# Shaping an antibody Fv against a VCBS domain

A lysine on a loop, beside a run of strands, was the landmark of this site. It belonged to the target, a VCBS domain-containing protein from Chromobacterium, and the binder was an antibody Fv. Every structure and outcome here was computed, with each mutation judged from a predicted complex and nothing measured.

Target sequence: AKDGTAHDITVVVNGVNDAATFSGNDAGAVTEDLNVSAANTLDYSGKLNVADADQGQASFDTTRVDNKTNNLGSITIDADGNWHYSVDNAKVQYLGQGDTRTEVFTVYAKDGTAHDITVVVNGVND

Starting Fv: VH: QVQLQESGPGLVAPSQSLSITCTVSGFSLTNEFVNWVRQPPGKGLEWLGMILTNGITEYNSALKSRLSISKDNSKSQVFLKMNSLHTDDTARYYCARSDSKGMDYWGQGTTLTVSS VL: DIVLTQSPASLSASVGETVTITCRASGNILNNLAWYQQKQGKSPQLLVYYASNLADGVPSRFSGSGSGTQYSLKINSLQPDDFGSYYCQHDFNLPHTFGGGTKLEIK

Numbering runs sequentially along each chain, with no antibody scheme. Binder residues carry a VH or VL label, and all others belong to the target.

At the start, VH met that lysine, Lys68, along with its loop neighbours and the strand residues Thr102, Val104, Asp116 and Thr118. VL lay against Asn70, Leu72, Tyr94, Leu95 and the strand from Asp99 to Arg101. Each mutant was compared with the parent sequence, meaning the best design up to that point.

## 1. VL L94Y

We began with VL L94Y, in CDR-L3, and predicted binding was stronger. The leucine had offered a backbone hydrogen bond to Thr100. Tyrosine kept it, packed against Arg101 and Thr102, and hydrogen-bonded to Thr102. VH Glu58 lost its own bond to that threonine, while VH Leu52 came to rest against it. A ring with a hydroxyl probably suited this partly polar strand, and the mutant became the parent sequence.

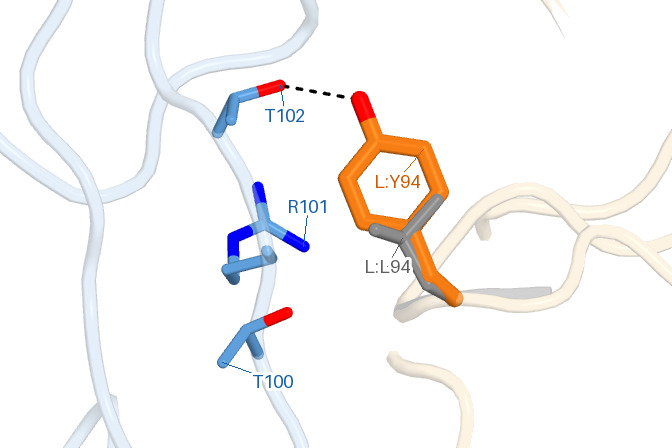
VL L94Y beside target Thr100, Arg101 and Thr102, with the old side chain in gray, the new one in orange and the target's residues in blue. The close-ups each come from a single predicted structure, whose polar contacts are dashed; the description keeps to bonds found in a majority of the models.

## 2. VL N32D, N93V and Y94N

With VL N32D, N93V and Y94N together, predicted binding was essentially unchanged. VL Asp32, in CDR-L1, gained a hydrogen bond to Asn70 and a salt bridge to Arg101. VL Val93 lay against Asp99 and Thr100 but could not hydrogen-bond to Asp99 as the asparagine had. VL Asn94 bonded to Thr100 and gave up the ring's contacts with Arg101 and Thr102. Gains and losses may have cancelled, and the parent sequence stayed.

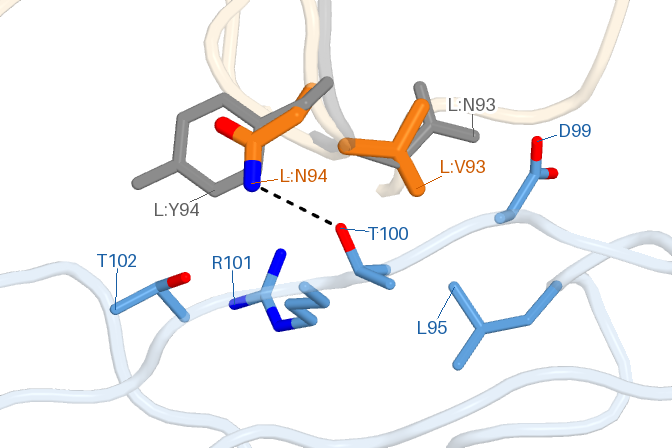
VL N93V and Y94N with target Leu95 and Asp99 through Thr102.

## 3. VL F92I

The CDR-L3 mutation VL F92I made predicted binding far weaker. Phenylalanine had spanned Tyr94, Leu95 and Arg101 of the target. Isoleucine held the backbone bond to Arg101 but packed only on Tyr94, from which VL Asn28 also slipped away. The shorter, branched side chain apparently could not replace a broad ring, so phenylalanine remained.

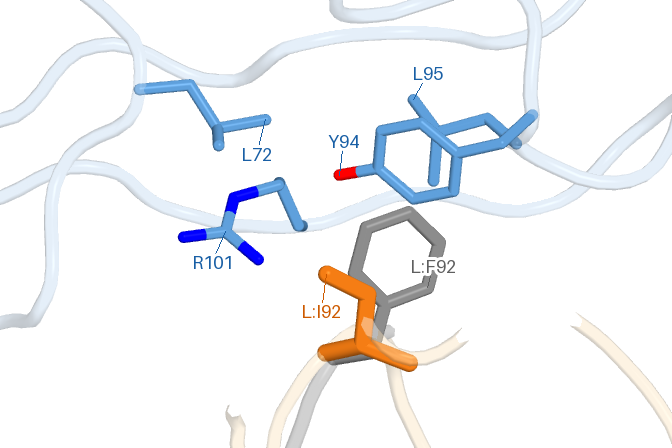
VL F92I among target Leu72, Tyr94, Leu95 and Arg101.

## 4. VH F33Y, VH L52K and VL Y50W

Next came VH F33Y, VH L52K and VL Y50W, and the modelled interface deteriorated sharply. In the parent sequence, VH Phe33 had covered Lys68, Thr69 and Val104, VH Leu52 had met Thr102, and VL Tyr50 had met Asn70. The mutant could not be placed reliably on the target, so there were no new contacts to read. Added bulk or charge may have interfered, but no single mutation could be blamed, and none was kept.

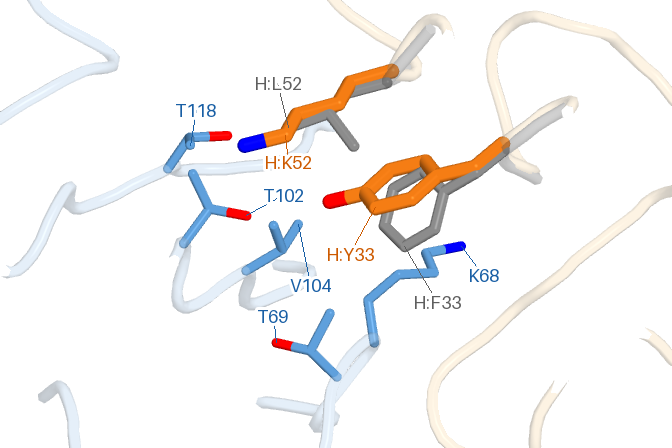
VH F33Y and L52K laid onto the parent's pose, near target Lys68, Thr69, Thr102, Val104 and Thr118.

## 5. VL Y50Q

VL Y50Q, in CDR-L2, left the modelled interface about as good as before. Glutamine packed on Asn70 just as tyrosine had. Asn70 gained a hydrogen bond from VL Asn32 and lost one with the backbone of VH Ser100. This contact seemed not to require a ring, but the parent sequence stood.

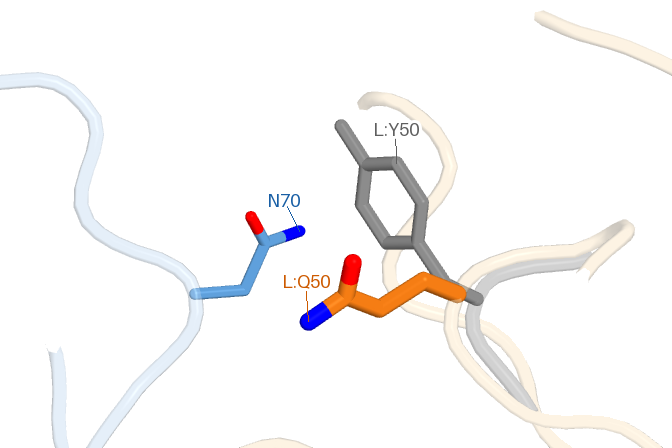
VL Y50Q next to target Asn70.

## 6. VL N32L

For VL N32L, predicted binding was weaker. The asparagine had only grazed Asn70 and Arg101, whereas leucine packed on Asn70. Several neighbours gained contacts, including a hydrogen bond from VL Asp91 to Asn70, but VL Tyr50 lost Asn70 and VL Phe92 lost its packing on Arg101. A greasy side chain in this polar spot may have displaced more useful contacts, and it was dropped.

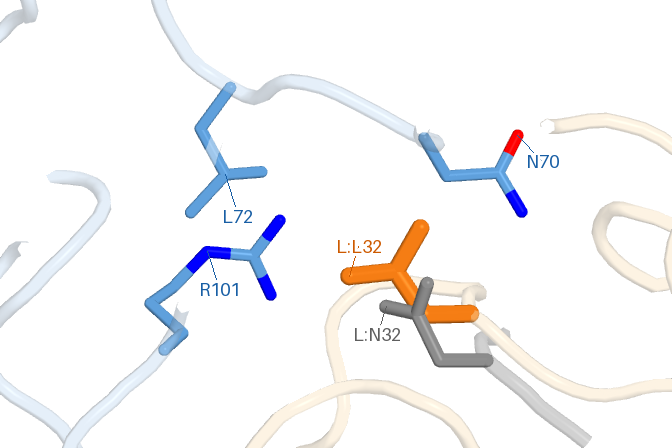
VL N32L with target Asn70, Leu72 and Arg101.

## 7. VL F92Y

VL F92Y added just a hydroxyl, and the modelled interface deteriorated severely. The ring still touched Leu95, and the backbone bond to Arg101 survived, but packing on the target's Tyr94 and Arg101 disappeared. Taken with the isoleucine mutant, this suggested a close fit around phenylalanine, which stayed in place.

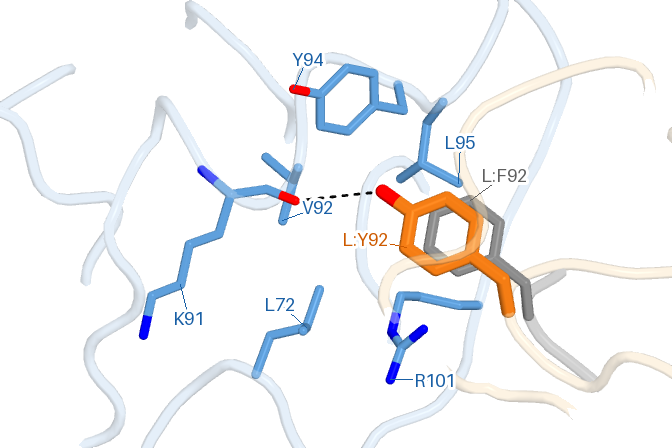
VL F92Y surrounded by target Leu72, Lys91, Val92, Tyr94, Leu95 and Arg101.

## 8. VH T53P

In CDR-H2, VH T53P gave much weaker predicted binding. Threonine had hydrogen-bonded to Asp116, which proline scarcely reached, and VL Leu30 also lost Leu72. Proline has neither a hydroxyl nor a backbone NH to offer a carboxylate, and it may have distorted the loop too. Threonine was retained.

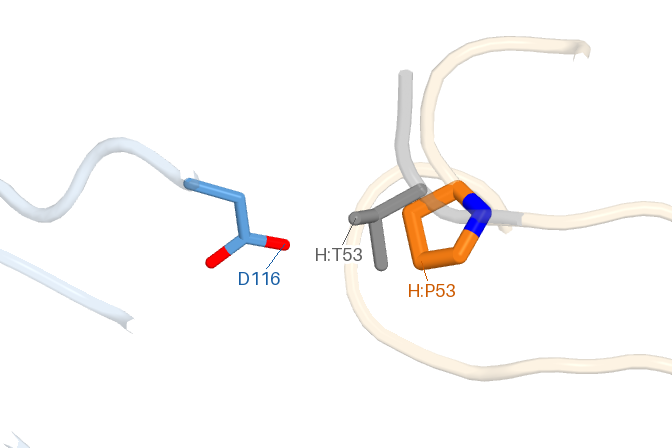
VH T53P opposite target Asp116.

## 9. VH D99S, VL N28S and VL N32S

The serine mutations VH D99S, VL N28S and VL N32S together weakened predicted binding. VH Ser99, in CDR-H3, brushed Lys68 as the aspartate had, and VL Ser28 still packed on the target's Tyr94. VL Ser32 had no lasting contact. These small differences did not explain the outcome, although removing a negative charge near Lys68 could have mattered. The parent sequence was kept.

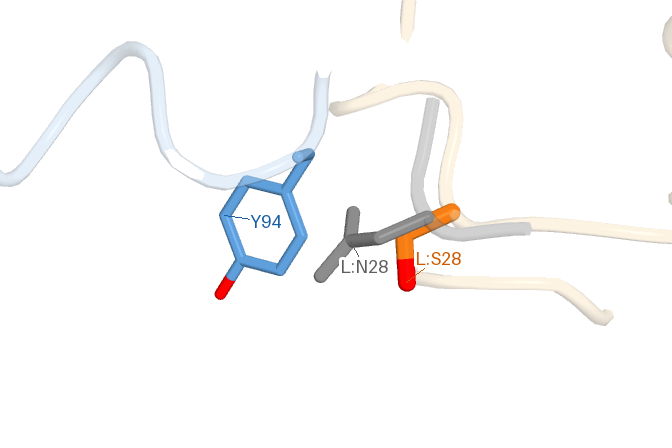
VL N28S against target Tyr94.

## 10. VH N31Y

The modelled interface deteriorated greatly with VH N31Y, in CDR-H1. Asparagine had made a backbone hydrogen bond to Lys68, while tyrosine found no stable partner. The whole Fv shifted, and packing was lost from VH Leu52 to Thr102, VL Asn93 to Leu95, and VL Tyr94 to Arg101. The rigid ring may have been hard to accommodate, and the mutant was set aside.

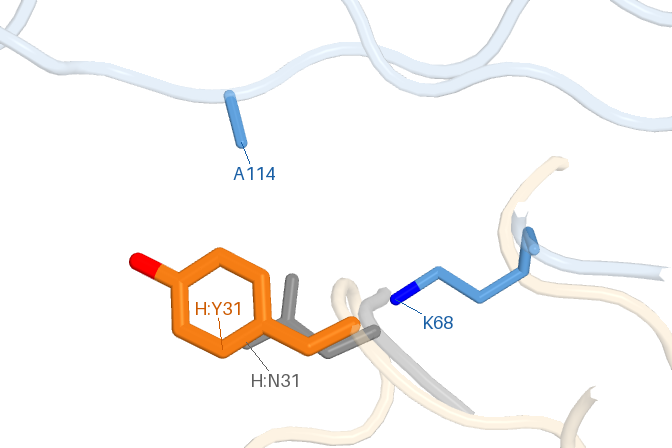
VH N31Y near target Lys68 and Ala114.

## 11. VH F33L, VL N93M and VL Y94L

Combining VH F33L, VL N93M and VL Y94L led to weaker predicted binding. VH Leu33 reached Lys68 but no longer Thr69 or Val104. VL Met93 kept the packing on Leu95 and Asp99 without the hydrogen bond, and VL Leu94 retained only its backbone bond to Thr100. Other changes included a new salt bridge from VH Glu32 to Lys68 and lost packing between VL Phe92 and Arg101. Reversing the first mutant's gain probably contributed, though the effects could not be separated. Nothing was carried forward.

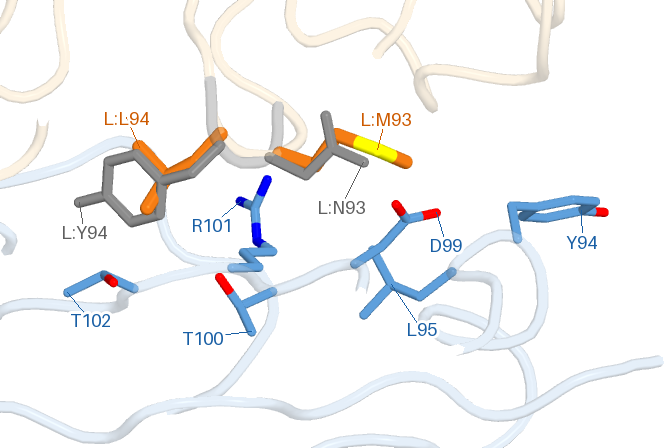
VL N93M and Y94L with target Tyr94, Leu95 and Asp99 through Thr102.

## 12. VH S100K

With VH S100K, in CDR-H3, the modelled interface improved. Like serine, lysine made backbone hydrogen bonds to Lys68 and Asn70 and packed on Thr69. The one addition was next door, where VH Asp99 now packed on Lys68. The loop may have settled more closely, but the contacts gave no clear role to the new charge. This mutant became the parent sequence.

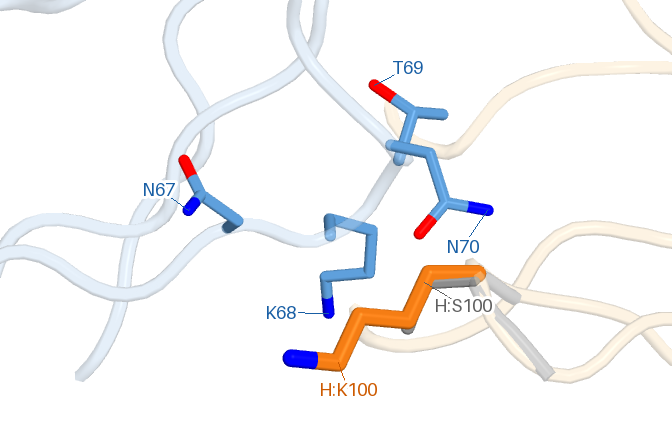
VH S100K along the target loop from Asn67 to Asn70.

## 13. VH N54Q

Predicted binding held level after VH N54Q, in CDR-H2. By this stage the asparagine made only glancing contact with Thr118, and the longer glutamine lay against His115 and Asp116. Extra contact here brought no evident benefit, so the parent sequence remained.

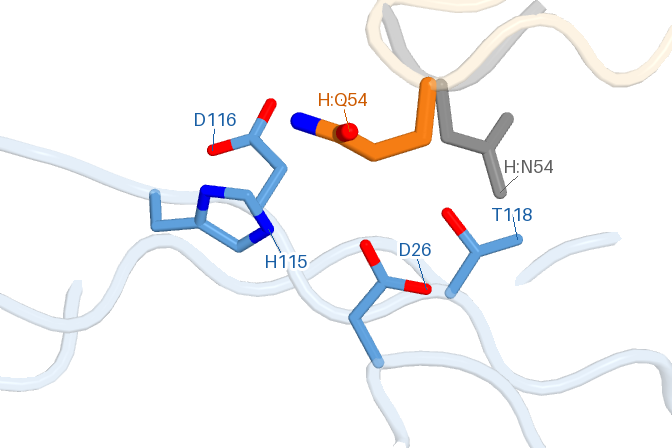
VH N54Q with target Asp26, His115, Asp116 and Thr118.

## 14. VH N31R, VH I56L and VL N93I

VH N31R, VH I56L and VL N93I jointly strengthened predicted binding. VH Arg31 preserved the backbone bond to Lys68 and added a hydrogen bond to Thr106, packing on Ala114 and a salt bridge to Asp116. It also brought positive charge close to Lys68, perhaps offset by a new salt bridge from VH Glu32 to that lysine.

VH Leu56, like the isoleucine before it, hardly met the target. VL Ile93 kept Leu95 and traded the hydrogen bond to Asp99 for packing on Asp99 and Thr100, while VL Leu30 lost Leu72. A flexible arginine reaching an aspartate was a plausible source of the gain, but it was never tested alone. All three mutations entered the parent sequence.

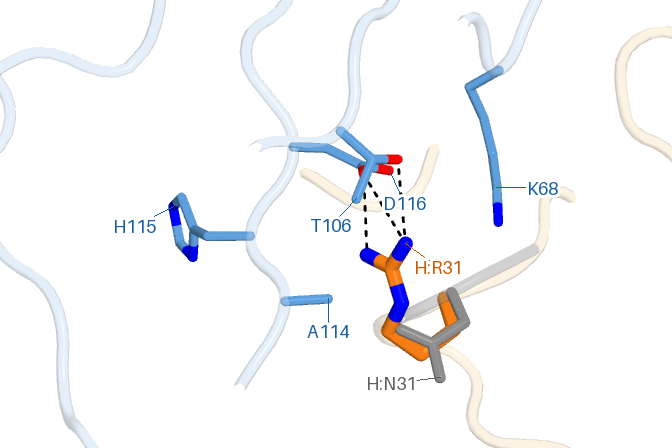
VH N31R with target Lys68, Thr106, Ala114, His115 and Asp116.

## 15. VH R31F, F33Y and D99R

Under VH R31F, F33Y and D99R, predicted binding became far weaker. VH Phe31 kept only the backbone bond to Lys68, and VH Tyr33 lost Val104. VH Arg99 still packed on Lys68 but set like charges together, and the salt bridge from VH Glu32 vanished. New packing by VH Lys100 on Lys68 evidently did not compensate. Any of the three could have contributed, and the parent sequence stayed.

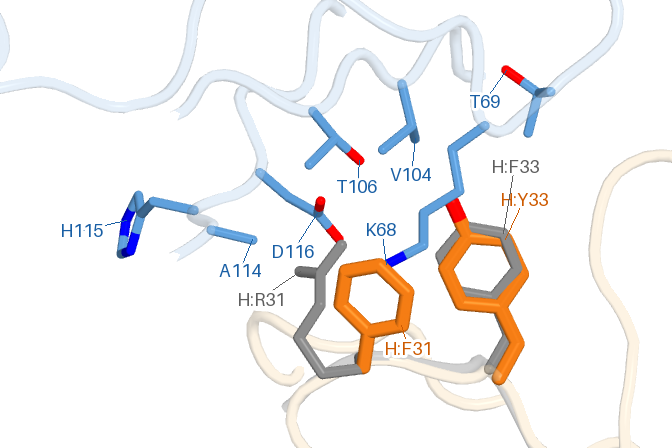
VH R31F and F33Y with target Lys68, Thr69, Val104, Thr106 and Ala114 through Asp116.

## What the predictions favored

The best design was mutant 14, carrying VH N31R, I56L and S100K with VL N93I and L94Y. Its interface was modelled with confidence, and its predicted binding was far stronger than at the start.

Final Fv: VH: QVQLQESGPGLVAPSQSLSITCTVSGFSLTREFVNWVRQPPGKGLEWLGMILTNGLTEYNSALKSRLSISKDNSKSQVFLKMNSLHTDDTARYYCARSDKKGMDYWGQGTTLTVSS VL: DIVLTQSPASLSASVGETVTITCRASGNILNNLAWYQQKQGKSPQLLVYYASNLADGVPSRFSGSGSGTQYSLKINSLQPDDFGSYYCQHDFIYPHTFGGGTKLEIK

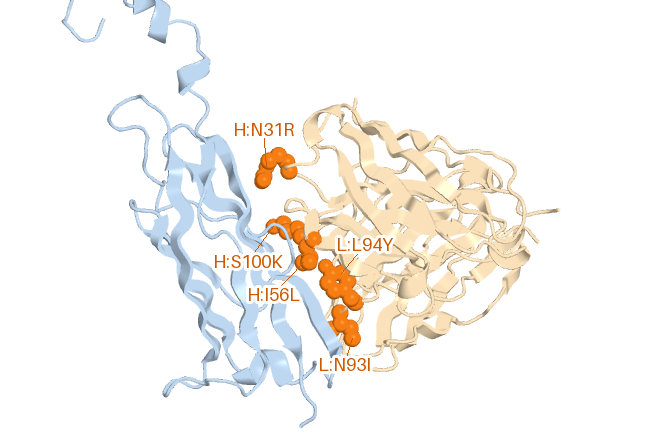
The whole final complex, with the target in pale blue, the binder in pale orange and side chains that differ from the start as orange spheres.

Around the target's Lys68 loop, the predictions favored backbone hydrogen bonds from VH 31 and VH 100, with lysine preferred to serine at the latter. The best design also placed VH Phe33 over Lys68, Thr69 and Val104, with the acidic VH Glu32 and VH Asp99 beside the lysine. At Asp116, the predictions favored a hydrogen bond from VH Thr53 and, less certainly, a salt bridge from VH Arg31.

On the VL side, they favored phenylalanine at VL 92 against the target's Tyr94, Leu95 and Arg101, and tyrosine at VL 94 along Thr100 to Thr102. VL 50 and VH 54 each tolerated glutamine, and VL 93 appeared to accept a branched hydrophobic residue.

The clearest things to avoid were isoleucine or tyrosine at VL 92, proline at VH 53, tyrosine at VH 31 and, less severely, leucine at VL 32. Replacing VH Phe33 or VH Asp99 also accompanied weaker predicted binding each time, though always alongside other mutations.